# Nanobody design against an Asp23/Gls24 family protein

The target is an Asp23/Gls24 family envelope stress response protein from Actinokineospora.

Target sequence: MSPEDRGTLTIAPSVVRRVAERAADSTPGAARTAGALGMGRHGAAADVDGDGPQVRLRVELALRYPAELRSVAAAVRARVADEVERITGYQVRRVEVVVTGLVAPTGKRVE

Starting nanobody, numbered sequentially along the chain: DVQLQASGGGSVQAGGSLRLSCVASQNISSFASIGWYRQVPGSQRERVALIYGDNPDYAGSVEGRFTISRDNAKNSIYLQMNNLKPEDSAVYYCRARDEEAYWGQGTQVTVSS

Structure prediction before any mutation:
Amino acid sequence: MSPEDRGTLTIAPSVVRRVAERAADSTPGAARTAGALGMGRHGAAADVDGDGPQVRLRVELALRYPAELRSVAAAVRARVADEVERITGYQVRRVEVVVTGLVAPTGKRVE
Amino acid sequence: DVQLQASGGGSVQAGGSLRLSCVASQNISSFASIGWYRQVPGSQRERVALIYGDNPDYAGSVEGRFTISRDNAKNSIYLQMNNLKPEDSAVYYCRARDEEAYWGQGTQVTVSS
């Protein structure tokens, strides 16, 4: 195998997306929600625009309530950018965070 | 326009401790993340410990030995490094991030066997 083959790395967009989703989910204050049709719990969903060496990301997730939503969203943006850059070597130009829902504390029944 | 000044590096024997400090020129609570990276010559900078919001995040190699903290009143963050090992030897950099990353000058940590 030639040195050029060992030095070439192509990172599939699905890998970048998965890295972003895991980074978002690991941020304190991020929440998982029930999936459509009861198909388990869902974390963040990410979209990746670009094919390297620069990418832009959009991350949709729910946050736990009550929370300082602006602060948690900023933490999500920073962690997602940091982890994608660390793992892929790409430059993250932007991370857009969309809060799609709020999740109440576990065990509370709304009456 | 963001300035970060790191200090507290030095030489210590394995098993020893050091405390690094970083003072920011502006309110550190305004950054989405702030913390420490380190770099060995010939390698890329690697994450050591960052605070995202109020939540610390550590590299696996330092978890349990290092503690990051901050003092908003002094615009400062700290890295308490206990049970130091030779592989912890590096230049340590303070970093803050909002949309962009801002880096301080490095401070050398040298851990001898």
């Amino acid at each position: 195998m030639s040195p050029e083959d060992r030095g070439t790395l192509t990172i599939a967009p699905s890998v970048v997306r998965r890295v972003a989703e895991r980074a978002a989910d690991s941020t304190p204050g991020a929440a998982r929600t029930a999936g459509a049709l009861g198909m388990g719990r869902h974390g963040a969903a990410a979209d990746v625009d670009g094919d390297g060496p620069q990418v832009r990301l959009r991350v949709e997730l729910a946050l736990r309530y009550p929370a300082e939503l602006r602060s948690v969203a900023a933490a999500v943006r920073a962690r997602v950018a940091d982890e994608v850059e660390r793992i892929t070597g790409y430059q993250v130009r932007r991370v857009e965070v969309v809060v799609t829902g709020l999740v109440a504390p576990t065990g509370k029944r709304v009456e | 326009d963001v300035q970060l000044q790191a200090s507290g590096g030095g030489s210590v024997q394995a098993g020893g401790s050091l405390r690094l400090s970083c003072v920011a020129s502006q309110n550190i609570s305004s950054f989405a993340s702030i913390g420490w990276y380190r770099q060995v010559p010939g390698s890329q900078r690697e994450r050591v410990a960052l605070i995202y919001g109020d939540n610390p995040d550590y590299a696996g190699s330092v978890e349990g030995r290092f503690t990051i903290s901050r003092d908003n009143a002094k615009n400062s963050i700290y890295l308490q490094m206990n049970n130091l090992k030779p592989e912890d030897s590096a230049v340590y950099y303070c970093r803050a991030r909002d949309e962009e990353a801002y880096w301080g000058q490095g401070t050398q940590v040298t851990v001898s066997s």

All structures and binding outcomes here are predictions, with no affinity measurements behind them.

## 1. S33A, G53L and N55K

The first variant combines S33A in the binder's CDR1 with G53L and N55K in CDR2, and it ranks higher than the start. G53 only grazes target A75, whereas L53 nestles against target P28, S71, V72 and A75. Positions 33 and 55 keep their partners: the former brushes target A78 and D82, and the latter rests on target P28.

Covering a mostly nonpolar patch with leucine is a plausible explanation, although the three effects cannot be separated. This variant becomes the incumbent, the design on which further substitutions are made.

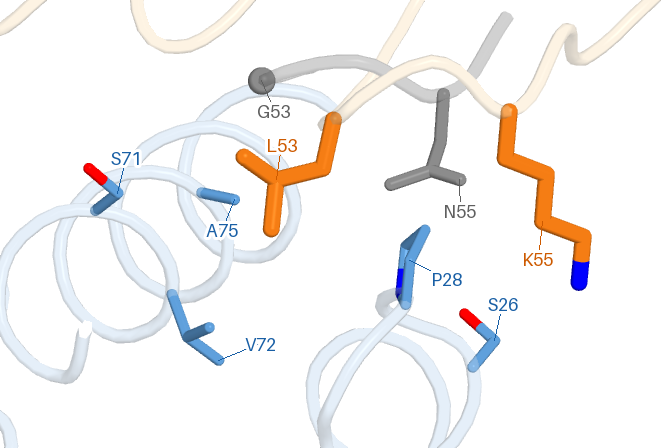
G53L and N55K beside target P28, S71, V72 and A75, with old side chains in gray, new ones in orange and target residues in blue. These views use one predicted model apiece and draw its polar contacts as dashes; the text follows the consensus of the predictions, so the two can differ.

## 2. A32V, Y52W and R95N

Together, A32V, Y52W and R95N give a large predicted loss. In the incumbent, A32 sits against target A74, while Y52 lies across target A78, R79 and D82 and hydrogen-bonds to that aspartate. R95, in CDR3, forms a salt bridge to the same acid.

The variant cannot be placed reliably on the target, so its contacts are unknown. Losing a hydroxyl and a positive charge beside target D82 could matter, as could the added bulk. The incumbent stays.

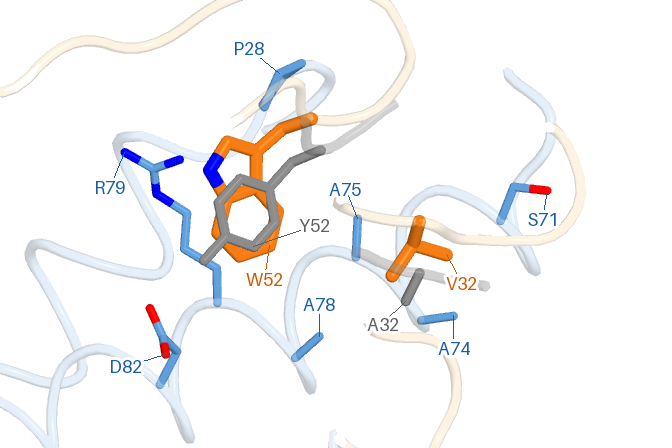
Y52W and A32V with target A74, A78, R79 and D82.

## 3. A33Y and R95E

The variant carrying A33Y and R95E ranks lower and is dropped. It adopts a different pose, in which Y33 makes fuller contact with target A78 than alanine does. The salt bridge from R95 to target D82 disappears, and E95 lies near the similarly negative target E85. Reversing a charge beside these acids probably costs more than the new ring recovers.

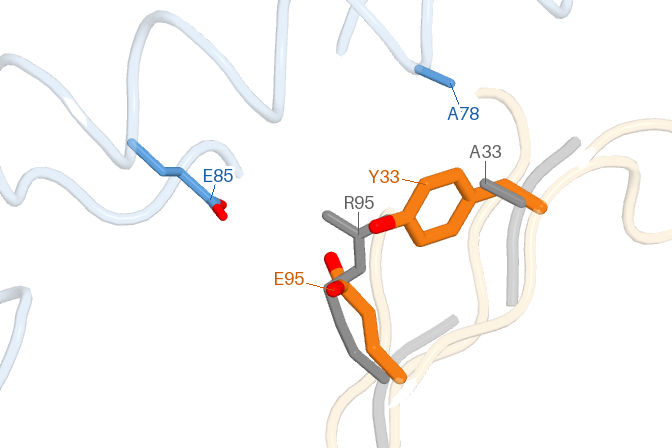
A33Y and R95E near target A78 and E85, with the old binder superimposed on the new pose.

## 4. A101P

On its own, A101P in CDR3 is computed to be favorable. Neither alanine nor proline keeps a steady contact with the target, so the contacts do not explain the result. Proline restricts backbone motion and may help hold the loop in a suitable shape. P101 joins the incumbent.

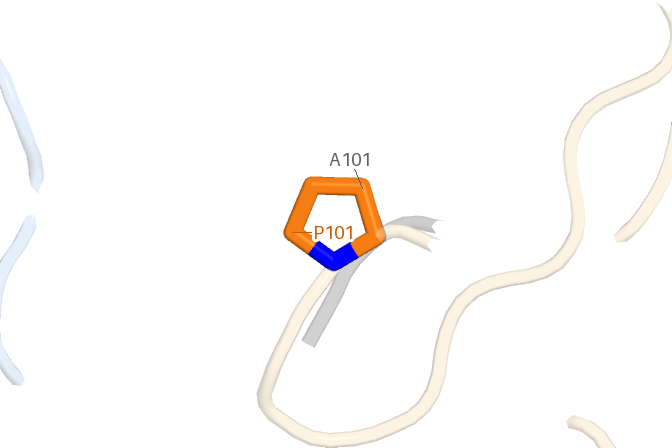
A101P, with no target residue near enough to be drawn.

## 5. Y52E and R97I

The calculation strongly disfavors Y52E paired with R97I. In the incumbent, Y52 covers target A78 and R79 and hydrogen-bonds to target D82, while R97 in CDR3 bridges target D82 and E85. No dependable complex emerges for the variant, which is discarded. Both substitutions make the binder more negative opposite an acidic patch, a likely source of trouble alongside the missing aromatic ring.

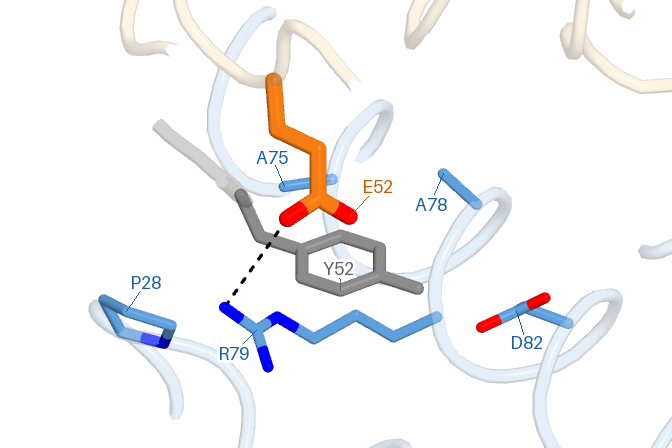
Y52E with target A78, R79 and D82.

## 6. D57G and R97S

With D57G and R97S, the design ranks far lower, and the incumbent holds. D57 in CDR2 normally pairs with target R79, despite lying near the acidic target E83, and R97 pairs with target D82 and E85. Glycine and serine can form none of these salt bridges. Removing charged anchors from two loops at once may be why the model finds no convincing binding arrangement.

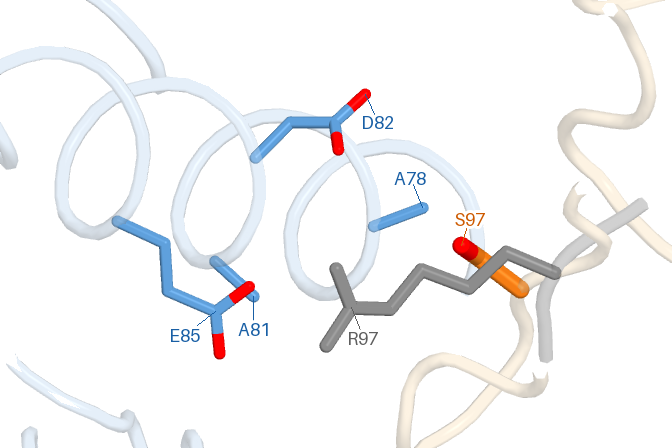
R97S beside target A78, A81, D82 and E85.

## 7. L53I and D57Q

A large predicted loss follows from L53I and D57Q. Isoleucine retains leucine's contacts with target P28, V72 and A75 but loses target S71. Q57 offers target R79 a hydrogen bond in place of a salt bridge. Meanwhile, binder framework residue R47 gains a salt bridge to target E83 and approaches the positive target R79.

Isoleucine branches nearer the backbone and may fit less well, or the charge at 57 may be the greater loss. Neither substitution is kept.

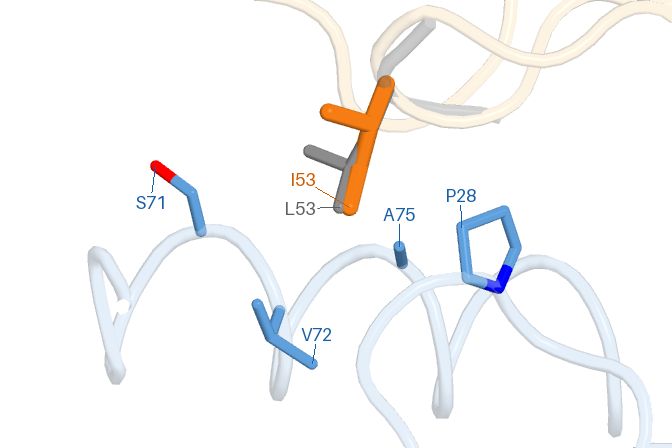
L53I with target P28, S71, V72 and A75.

## 8. Y52Q

Y52Q alone is computed to be highly unfavorable and is rejected. The tyrosine lies against target A78 and R79 and donates a hydrogen bond to target D82; with glutamine, the binder's placement becomes uncertain. Glutamine can also donate hydrogen bonds, so this isolated change suggests that polarity is insufficient. The ring probably supplies both a broad contact surface and the reach to position its hydroxyl.

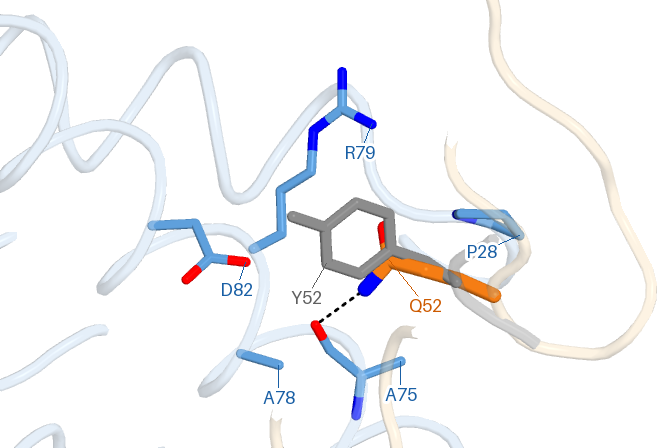
Y52Q near target A78, R79 and D82.

## 9. L50I and R97K

The calculation favors L50I with R97K. At CDR2 position 50, either side chain only skims target D82. K97 keeps arginine's salt bridge to target D82, gives up the one to target E85 and settles against target A78. Binder R47 also comes into contact with target R86.

Lysine may suit this spot by laying its hydrocarbon stem on the alanine while its charge reaches the aspartate. A subtler contribution from I50 remains possible, and both substitutions pass into the new incumbent.

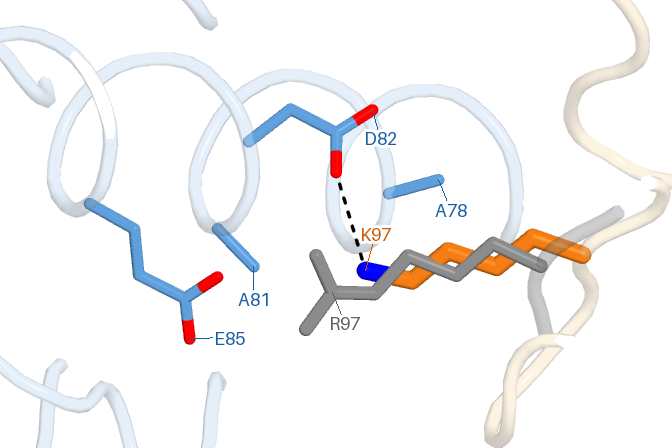
R97K with target A78, A81, D82 and E85.

## 10. D98E

D98E leaves the ranking essentially unchanged. D98 in CDR3 makes glancing contact with target A74 and A78, and the longer E98 has no persistent partner. Preserving the charge at so peripheral a position apparently disturbs little. The incumbent retains D98.

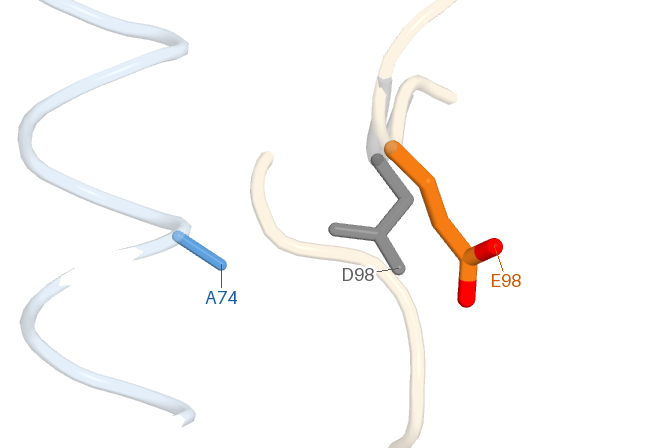
D98E and target A74.

## 11. A32F, Y52P and D57Q

Combining A32F, Y52P and D57Q ranks far below the incumbent, which remains in place. The variant has no trustworthy modelled complex. Phenylalanine needs much more room than A32 beside target A74, proline cannot reproduce the Y52 hydrogen bond to target D82, and glutamine removes the charge facing target R79. Any of these could contribute.

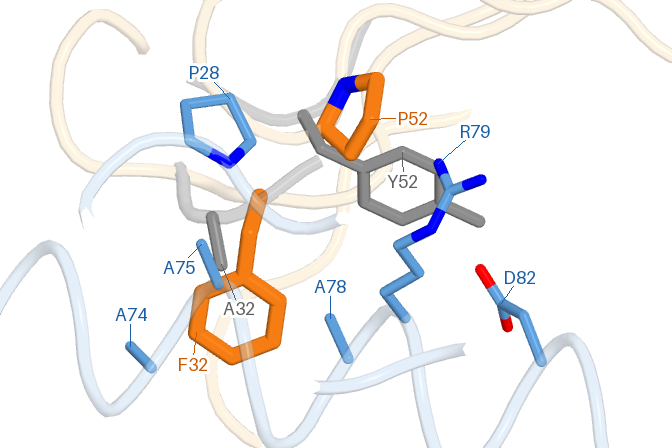
Y52P and A32F near target A74, A78, R79 and D82, with the variant overlaid on the earlier design's pose.

## 12. L53W

The single substitution L53W produces a large predicted loss. Leucine fits against target P28, S71, V72 and A75, but the tryptophan variant finds no well-defined position on the target. Since both residues are hydrophobic, size and shape are the likely issue: the rigid indole may be too big for this junction of loop and helix. L53 stays.

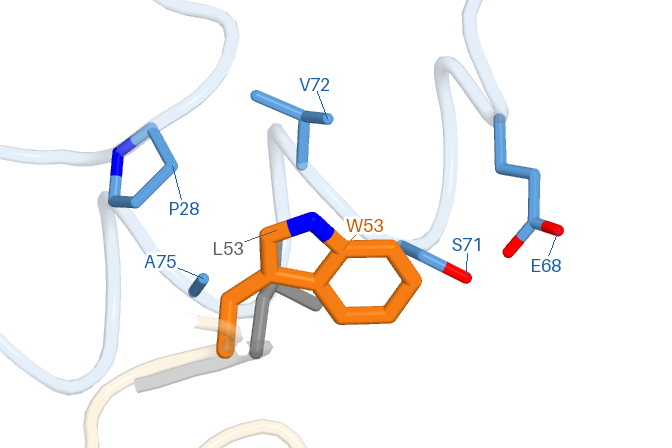
L53W with target P28, E68, S71, V72 and A75.

## 13. L53H, K55R and R95H

L53H, K55R and R95H are strongly disfavored as a set, and none is adopted. H53 hydrogen-bonds to target S71 and touches target V72, but loses leucine's contacts with target P28 and A75. R55 rests on target P28 as lysine does. H95 has no lasting contact to replace the salt bridge to target D82, and binder R47 no longer leans on target R86.

The new hydrogen bond seems unable to offset the combined loss of nonpolar coverage and charge pairing.

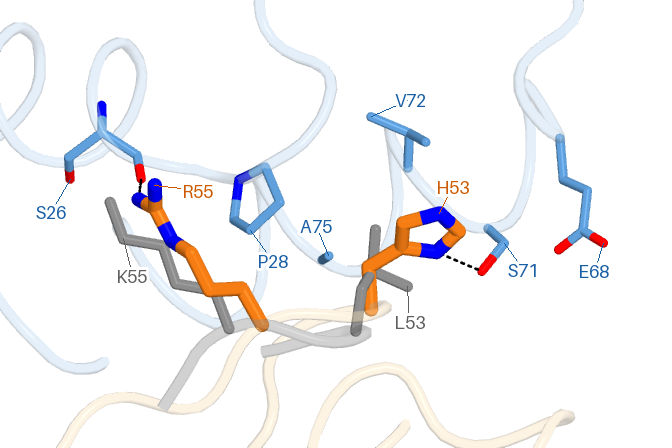
L53H and K55R beside target P28, S71, V72 and A75.

## 14. I50L, L53G and K97R

Restoring three starting residues through I50L, L53G and K97R ranks far lower. G53 merely brushes target A75, giving up the rest of leucine's patch. R97 regains target E85 and keeps target D82 but loses close contact with target A78, while position 50 remains marginal.

Elsewhere, binder E99 loses a salt bridge to target R77, and binder R47 loses its packing against target R86. Binder D57 escapes the nearby negative charge of target E83, but that relief appears too small to compensate. The incumbent is unchanged.

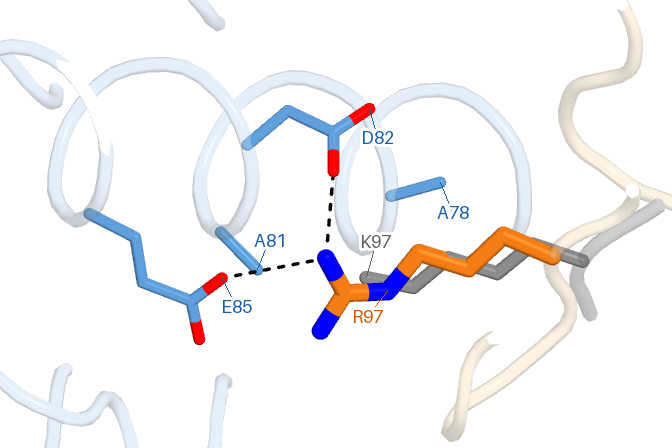
K97R near target A78, A81, D82 and E85.

## 15. Y52Q, K55P and R95F

The combination of Y52Q, K55P and R95F is computed to be very unfavorable and is set aside. It replaces Y52 and R95, both partners of target D82, and puts proline where K55 meets target P28. No credible binding mode results. Because Y52Q already causes a large predicted loss alone, this variant says little about the other two substitutions.

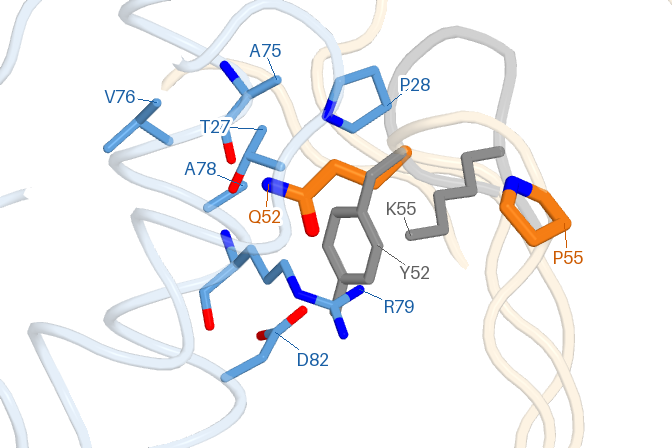
Y52Q and K55P with target P28, A78, R79 and D82, the variant superimposed on the earlier design's pose.

## 16. A32S, I50L and D98Y

A32S, I50L and D98Y bring a steep predicted loss, so the incumbent stands. Of the replaced residues, only A32 makes substantial contact, with target A74; I50 and D98 scarcely reach the target. The variant's placement is too uncertain to reveal a cause. A polar serine against a methyl group, or a bulky tyrosine near target A74 and A78, could disturb the fit, and an effect of L50 cannot be excluded.

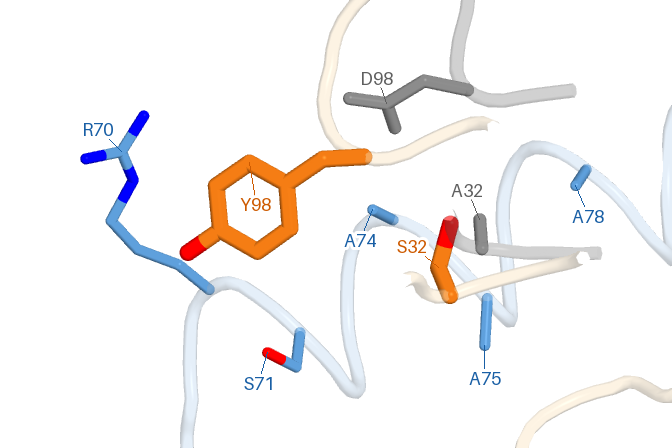
A32S and D98Y beside target S71, A74, A75 and A78.

## 17. K55Q

With K55Q, the variant ranks about level with the incumbent. Glutamine preserves the contact with target P28 and adds a hydrogen bond to target R79. An extra hydrogen bond need not improve predicted binding, perhaps because its partners must give up bonds to water. The lysine's charge appears dispensable, but K55 is retained.

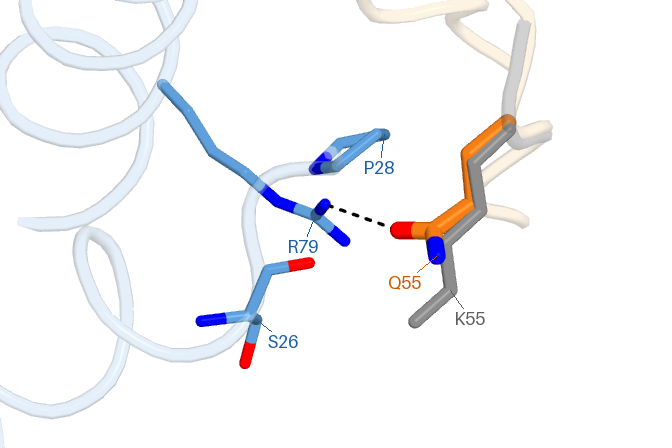
K55Q with target S26, P28 and R79.

## 18. A32R

A32R is heavily disfavored by the calculation and is not kept. Alanine sits directly against target A74, whereas the arginine variant cannot be positioned with any assurance. A long, charged side chain probably does not fit this close nonpolar contact, consistent with the losses in the mixed variants containing V32, F32 or S32.

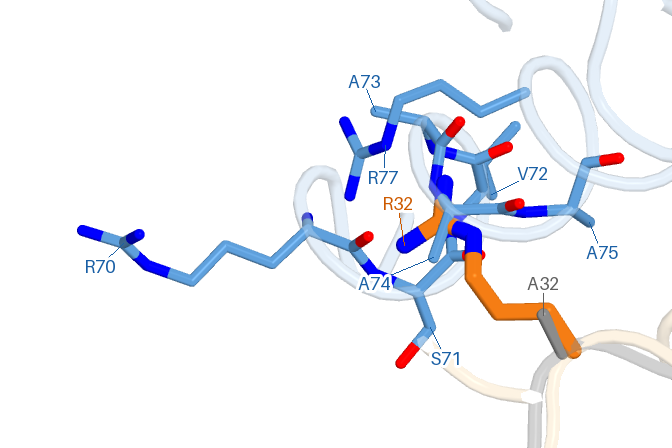
A32R near target R70, A74 and R77, with the variant overlaid on the earlier design's pose.

## The resulting design and the target's preferences

The best design overall is variant 9, which carries S33A, L50I, G53L, N55K, R97K and A101P. It ranks far higher than the start, and its interface is predicted with confidence.

Final sequence: DVQLQASGGGSVQAGGSLRLSCVASQNISSFAAIGWYRQVPGSQRERVAIIYLDKPDYAGSVEGRFTISRDNAKNSIYLQMNNLKPEDSAVYYCRAKDEEPYWGQGTQVTVSS

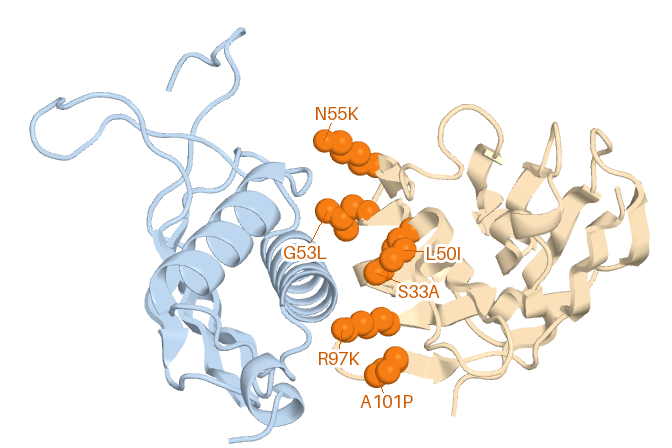
The whole final complex, with the target in pale blue, the binder in pale orange and side chains that differ from the start as orange spheres.

The predictions favor a binder that matches both the nonpolar and the charged parts of one target helix. On the nonpolar side, they favor a small alanine at binder position 32 against target A74, and a medium-sized hydrophobic leucine at 53 against target S71, V72, A75 and the neighboring loop's P28. Binder Y52 links the two regions, with its ring over target A78 and R79 and its hydroxyl at target D82.

On the charged side, the favored design presents positive R95 and K97 to target D82, negative D57 to target R79 and negative E99 to target R77. Binder position 55 accepts lysine or glutamine, 98 accepts either acid, and proline is favored at 101 despite having no steady target contact.

The calculations argue most directly against arginine at 32, glutamine at 52 and tryptophan at 53. Evidence from combined substitutions also discourages other replacements of Y52, glycine or histidine at 53, and removal of the charges at 57, 95 and 97.